# Mutating a minibinder against a SHOCT-like domain

A single tyrosine stood out among the phenylalanines, aliphatic side chains and scattered charges of this largely helical site. It belonged to the target, a SHOCT-like domain-containing protein from Negativicutes, and the binder was an 83-residue minibinder.

Target sequence: MIAILLTGSEVSAMDKKLFFNEITFQVTINLARKMLNDKLITKKEYQSFKKEMLHKYQPFFGGLYT

Starting binder: QIDSFAKAIIKYLIMFLKAHGAFSDSDDEEEIEEKIKIIAKEFKDKMSAIKSFLKKKKDKGEVLQYLEAITEDLVSKVLALLN

This is the structural model for those sequences.
Amino acid sequence: MIAILLTGSEVSAMDKKLFFNEITFQVTINLARKMLNDKLITKKEYQSFKKEMLHKYQPFFGGLYT
Amino acid sequence: QIDSFAKAIIKYLIMFLKAHGAFSDSDDEEEIEEKIKIIAKEFKDKMSAIKSFLKKKKDKGEVLQYLEAITEDLVSKVLALLN
Repeated sequence: MIAILLTGSEVSAMDKKLFFNEITFQVTINLARKMLNDKLITKKEYQSFKKEMLHKYQPFFGGLYT
Repeated sequence: QIDSFAKAIIKYLIMFLKAHGAFSDSDDEEEIEEKIKIIAKEFKDKMSAIKSFLKKKKDKGEVLQYLEAITEDLVSKVLALLN
């Protein structure tokens, strides 16, 4: 599981939205990557999905974990 | 294999809530953990549906969209426990 490093004062309403996007992206991609590793989806399907999720969530750390 | 990742994700979210002060002085920590367990159970049941969808050869794009949707629901419910 990839941990997201956060400092202690990031709980404003705007920080909650950025945090939601970051965590949702990371969790979704980790699950999709597990499906790829288990051969339940293809690499092309995974990469297409990751591109879509990057566009949708625009995470701060982006594709650091891919 | 997918169930073990679901357990790890839930453990991470619980650790995050504790580290960021999700429990107020007036909140029962046991009650909040019980709410998290309920949310986690729902998520794990939905993850089990993904295995069924793949056995039925459901469209992979639709399965991945469902995965994203249940993940949004999980994260939203967990963050709603923050004070």

All structures and changes in binding came from prediction, not measurement. Every mutation was made in the binder, and each mutant was compared with the working design, the best one up to that point.

## Helices 1 and 3 along the target's V27 and Y57

With I9->V in helix 1 and E68->T in helix 3, the binder likely ranked alongside the starting design, which remained the working design. Valine still reached the target's V27. E68 had lain against the target's M53, K56 and Y57, with a salt bridge to K56 and a hydrogen bond to Y57, while threonine only packed against Y57. Those polar bonds appeared dispensable, at least in this pairing.

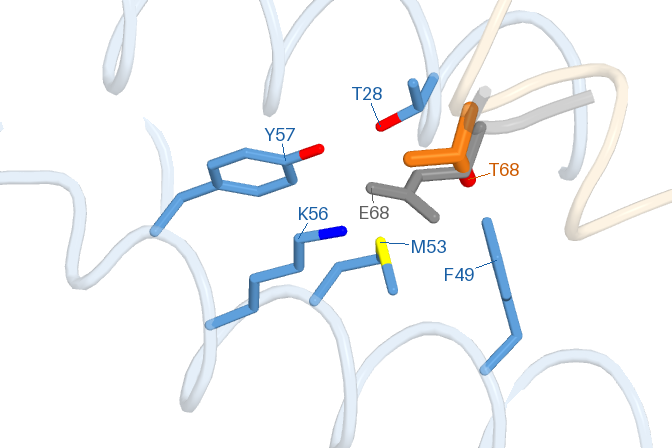
E68->T beside the target's M53, K56 and Y57, with the old side chain gray, the new one orange and target residues blue. The close-ups each come from a single predicted structure, whose polar contacts are dashed; the discussion ignores those that don't recur across predictions.

E72->L, a turn further along helix 3, was computed against the working design; the outcome was flat for binding, and the mutation was not kept. Leucine gave up a salt bridge to the target's K56 and a hydrogen bond to Y57, but stayed against F20 and Y57 and added T24. Nonpolar packing may have offset the lost polar bonds.

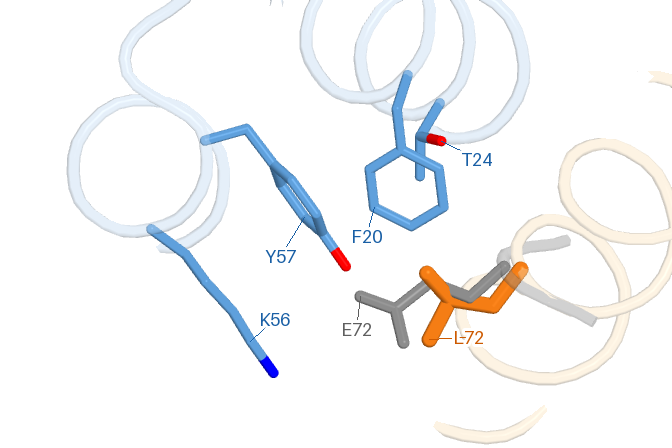
E72->L with the target's F20, T24, K56 and Y57.

Summary for L13->I in helix 1: a predicted improvement. Leucine had only grazed the target's I23, whereas isoleucine settled against I23 and V27. Nearby, binder Y12 gained the target's Q26 and V27, and binder F16 gained E22. Branching closer to the backbone probably seated this helix more snugly. This mutant became the working design.

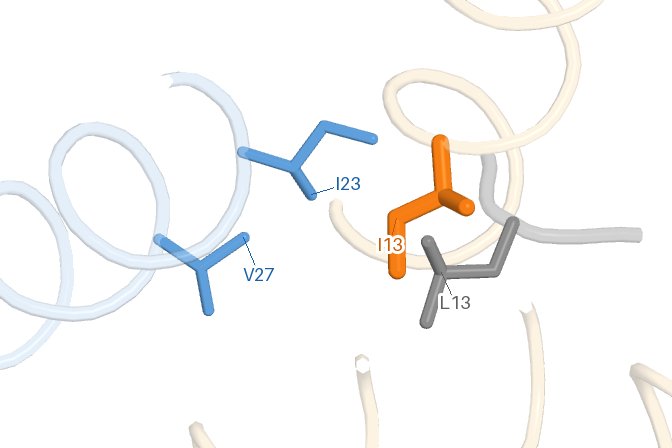
L13->I with the target's I23 and V27.

## Helix 3 and the target's hydrophobic face

When L64->M in helix 3 was modeled, the complex was destabilized. Leucine had rested on the target's M35 and F49, and methionine reached A32 and I41 as well. The wider contact did not explain the loss, though ordering a more flexible side chain may have carried a cost.

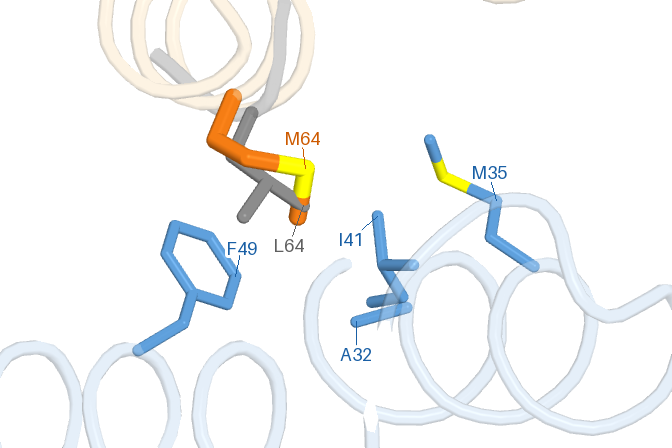
L64->M among the target's A32, M35, I41 and F49.

With T71->R, midway along helix 3, the binder likely ranked far below the working design. Threonine had fitted against the target's T24 and V27, and the mutant had no reliable placement on the target. A long, charged side chain probably could not be housed between these closely packed helices.

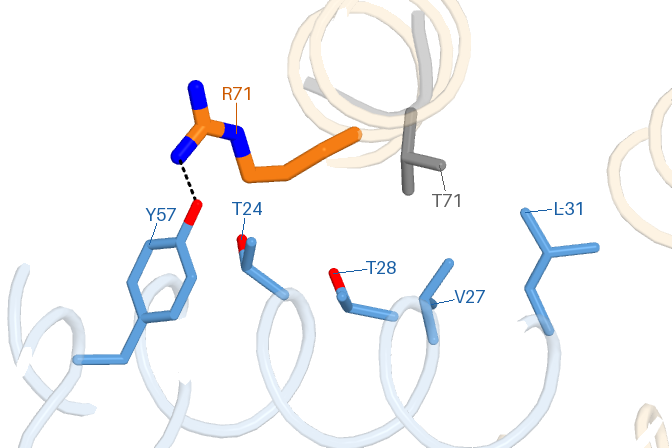
T71->R near the target's T24, V27, T28 and L31.

F16->R in helix 1 was computed against the working design; the outcome was negative for binding. The ring had covered the target's F19, E22 and I23. Arginine retained only F19 and formed no salt bridge with E22, suggesting that a broad ring suited this patch more than a complementary charge.

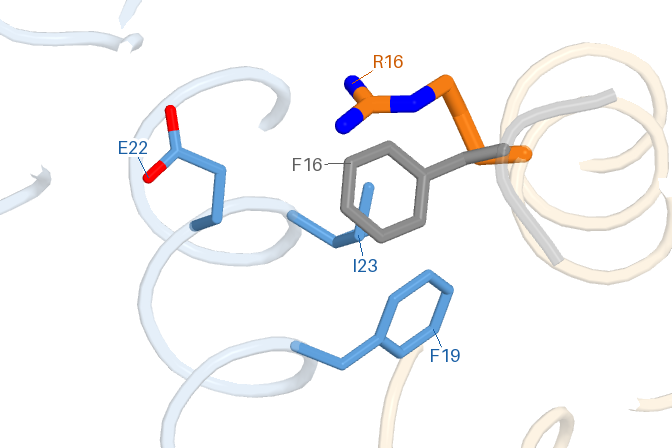
F16->R with the target's F19, E22 and I23.

Summary for L64->Q in helix 3: a large predicted setback. Leucine's contacts with the target's M35 and F49 gave way to a complex too uncertain to interpret. Glutamine is similar in size, but burying its amide among nonpolar side chains would probably have been costly.

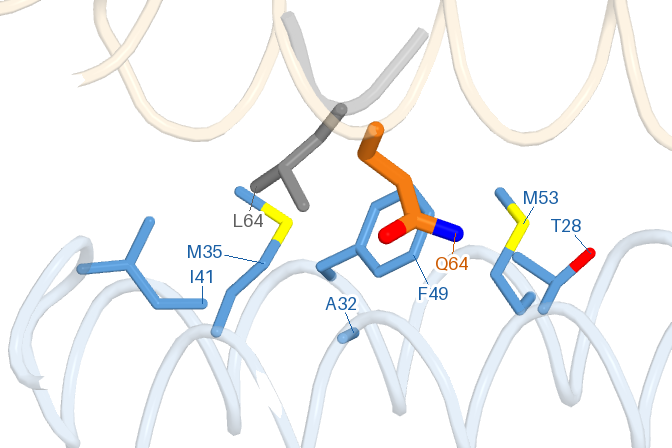
L64->Q laid onto the earlier design's pose, among the target's A32, M35, I41 and F49.

## The aromatic residues of helix 1

When Y12->F and F16->V were modeled together, the complex was destabilized. Binder residue 12 moved from the target's Q26 and V27 to I23. Valine at 16 merely brushed F19 and I23 and no longer reached E22. The smaller side chain plausibly left the patch underfilled, but the two mutations could not be separated.

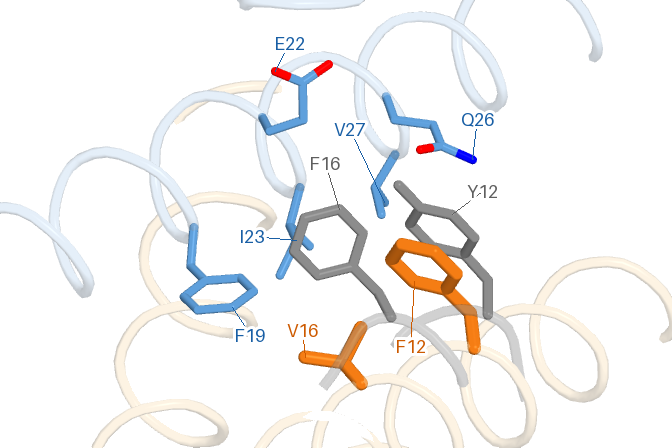
Y12->F and F16->V with the target's F19, E22, I23, Q26 and V27.

With Y12->I and F16->V, the binder likely ranked below the working design. Isoleucine made no lasting contact where tyrosine had met the target's Q26 and V27, and valine held only I23 of the patch beneath F16. Both rings were gone, so neither could be singled out.

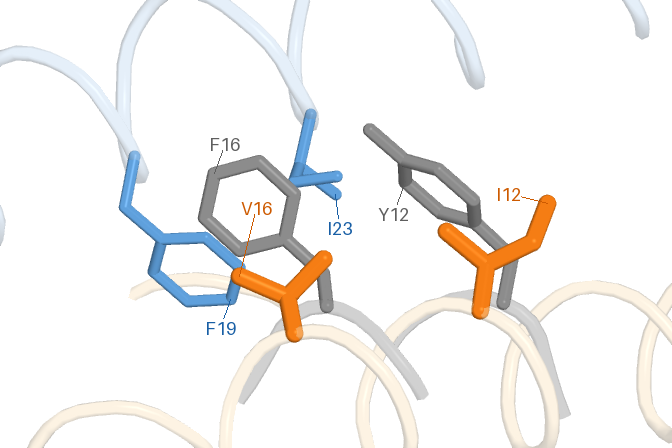
Y12->I and F16->V near the target's F19 and I23, with the old binder laid onto the new pose.

Y12->L alone was computed against the working design; the outcome was negative for binding. Leucine lost hold of the target's Q26 and V27. Binder F16 also slipped off the target's E22 and I23, and binder I9 off L31. Tyrosine's reach seemed to help position the surrounding helix.

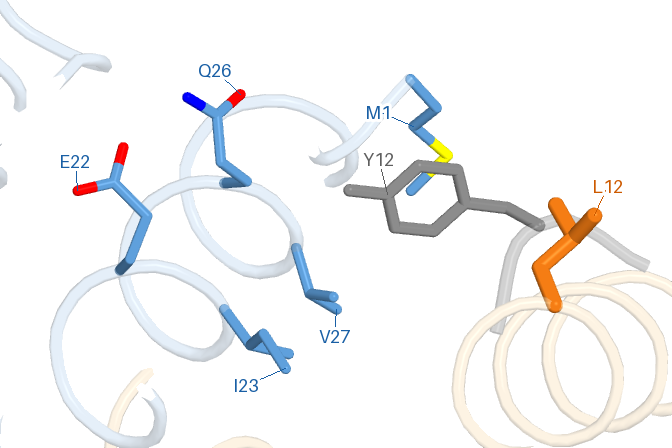
Y12->L with the target's E22, I23, Q26 and V27.

## Around the target's I23 and L31

Summary for V75->N in helix 3: a large predicted setback. Valine had nestled among the target's F20, I23 and T24. Asparagine kept F20 and hydrogen-bonded to T24 but lost I23. The new bond probably could not repay the cost of putting an amide in a mostly nonpolar hollow.

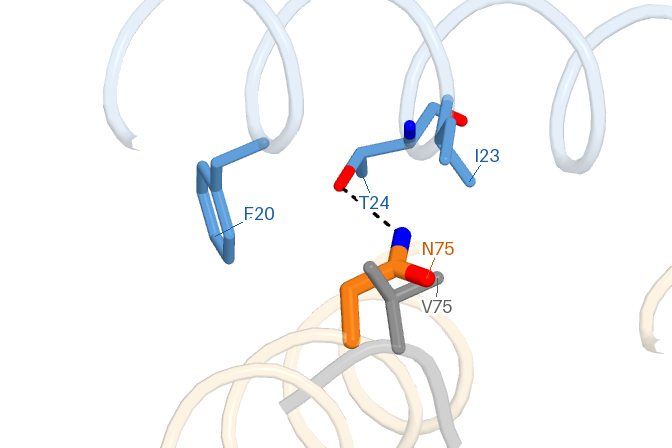
V75->N with the target's F20, I23 and T24.

When F5->L and F16->Y in helix 1 were modeled, the complex was stabilized. Leucine kept phenylalanine's contacts with the target's L31 and K34 and dropped N30. Tyrosine covered the target's F19, E22 and I23 as before. In helix 3, binder V63 gained the target's M35 and binder L64 gained A32, although other contacts were lost. A subtle reseating may have helped, but neither mutation could be credited alone. Both entered the working design.

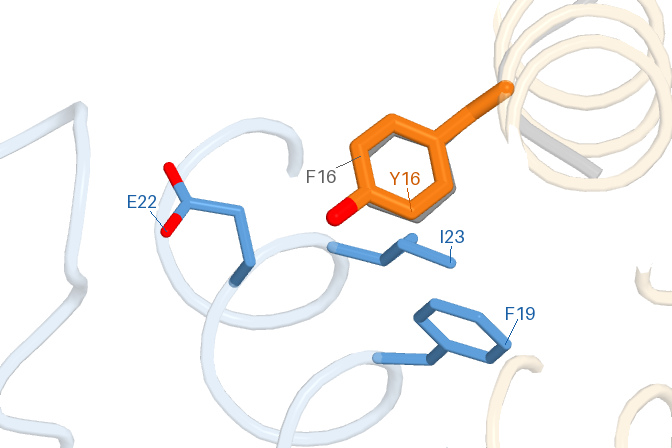
F16->Y with the target's F19, E22 and I23.

With I9->L and I13->L in helix 1, the binder likely ranked far below the working design. Residue 9 still met the target's V27 and L31, but residue 13 switched from I23 to F19. Binder Y12 lost the target's Q26 and V27, and binder L17 lost I23. This fitted the earlier preference for isoleucine at 13, though I9->L may have contributed.

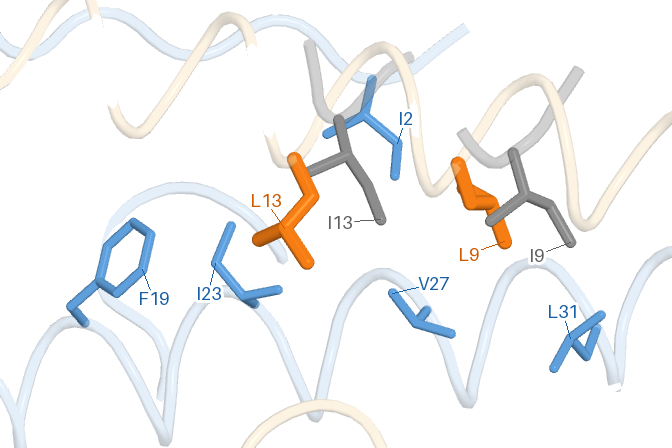
I9->L and I13->L with the target's F19, I23, V27 and L31.

## Helix 2 and the far end of helix 3

E42->S in helix 2 was computed against the working design; the outcome was negative for binding. Neither side chain touched the target consistently, and contacts elsewhere were both gained and lost, leaving no direct explanation. Serine's lower helix propensity was one possibility.

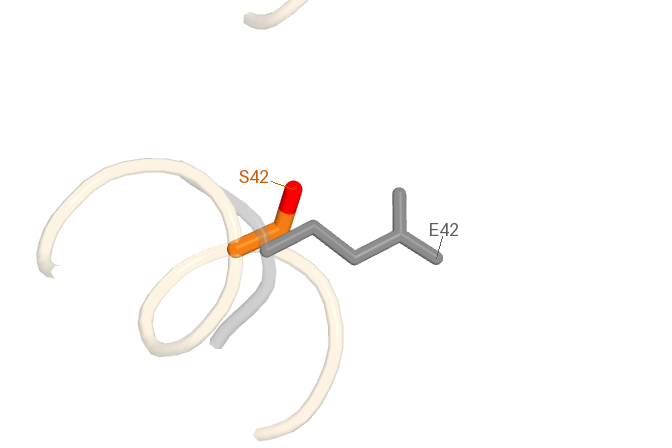
E42->S, with no target residue close enough to be drawn.

Summary for V75->T in helix 3: a predicted setback. Threonine has nearly valine's shape, and it kept the target's F20 and I23 while replacing packing against T24 with a hydrogen bond. As with asparagine, polarity seemed unwelcome here, though the closer match in shape may have softened the loss.

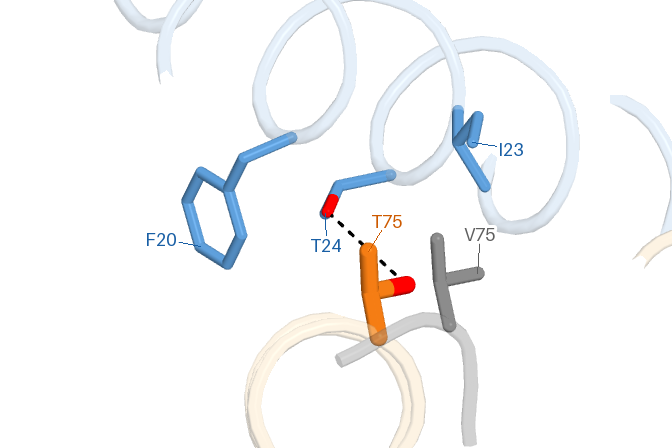
V75->T with the target's F20, I23 and T24.

When M47->F in helix 2 was modeled with V75->T, the complex was destabilized. Phenylalanine rested on the target's L31, which methionine had scarcely reached, and threonine again hydrogen-bonded to the target's T24. Since V75->T was unfavorable alone, the result showed only that the added ring did not rescue it.

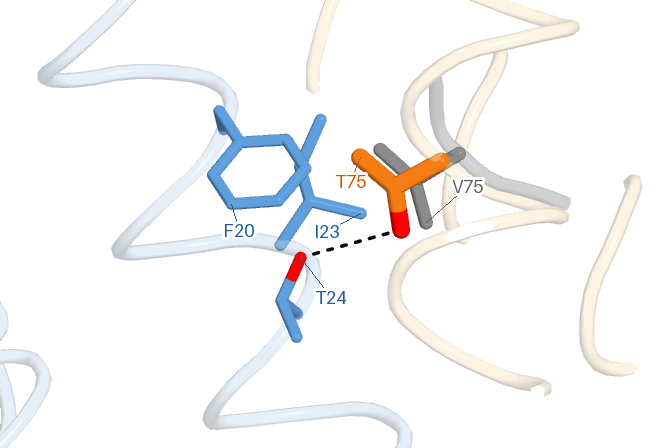
V75->T beside the target's F20, I23 and T24 in the double mutant.

## The flanks of helix 1 and the middle of helix 3

With M15->E in helix 1 and T71->V in helix 3, the binder likely ranked below the working design. Residue 15 had no persistent target contact in either form, and valine met the target's T24 and V27 just as threonine had. Binder V63 and L64 lost the target's M35 and A32, respectively, but the contacts did not identify the responsible mutation.

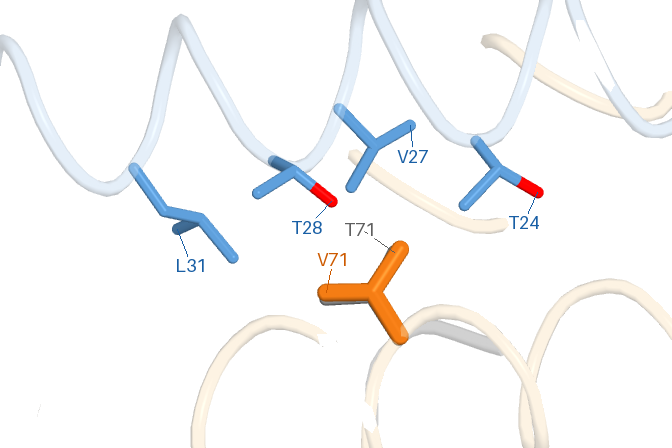
T71->V with the target's T24, V27, T28 and L31.

A8->M in helix 1 was computed against the working design; the outcome was negative for binding. Like alanine, methionine found no stable contact with the target. Binder Y12 lost the target's Q26 and V27, and binder L17 lost I23, so the added bulk may have shifted the helix indirectly.

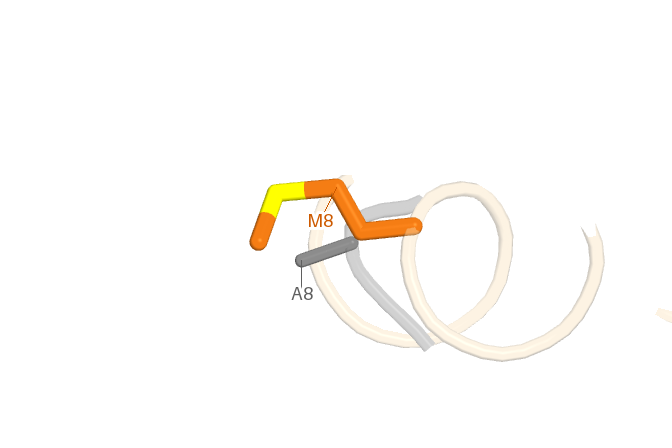
A8->M, with no target residue near enough to be drawn.

Summary for L17->V in helix 1: a predicted setback. Leucine had spanned the target's F19 and I23, while valine reached only F19. The shorter side chain probably left a gap.

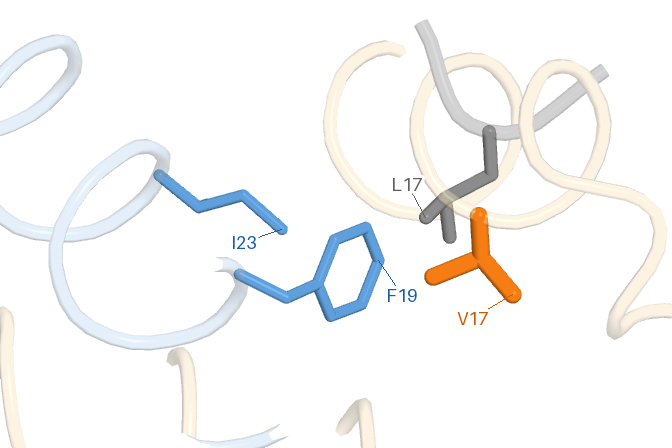
L17->V with the target's F19 and I23.

## The resulting interface

The best design overall carried F5->L, L13->I and F16->Y. It was predicted to bind far better than the starting design, and its interface was modeled with confidence.

Final binder: QIDSLAKAIIKYIIMYLKAHGAFSDSDDEEEIEEKIKIIAKEFKDKMSAIKSFLKKKKDKGEVLQYLEAITEDLVSKVLALLN

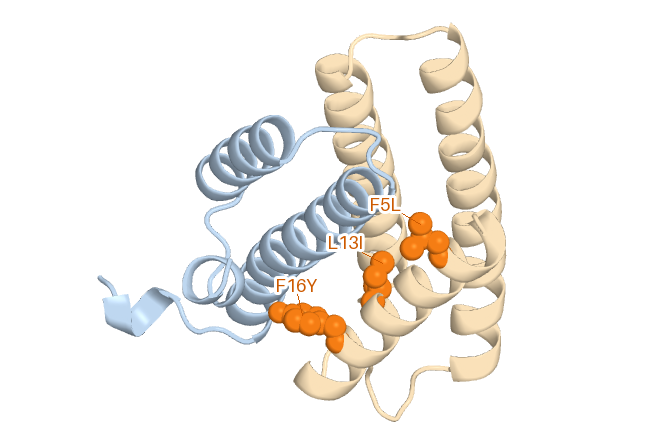
The whole final complex, with the target pale blue, the binder pale orange and the side chains that differ from the start as orange spheres.

The predictions favored close, largely nonpolar packing by binder helices 1 and 3 along the target's F19, F20, I23, V27 and L31. In helix 1, they favored isoleucine at 13, the reach of leucine at 17, tyrosine at 12 against the target's Q26 and V27, and an aromatic ring at 16 over the target's F19, E22 and I23. L5 and Y16 were supported only as a pair.

In helix 3, they favored leucine at 64 beside the target's F49, compact threonine at 71, and nonpolar valine at 75. Binder E68 and E72 bonded to the target's K56 and Y57, but mutants lacking one or the other ranked about level, so that edge seemed tolerant.

The predictions argued against amides at 64 or 75, arginine at 16 or 71, and smaller aliphatic replacements for the rings of helix 1. Even methionine at 64 and threonine at 75 were disfavored, despite wider packing or a new hydrogen bond, as were methionine at 8 and serine at 42, away from direct contact.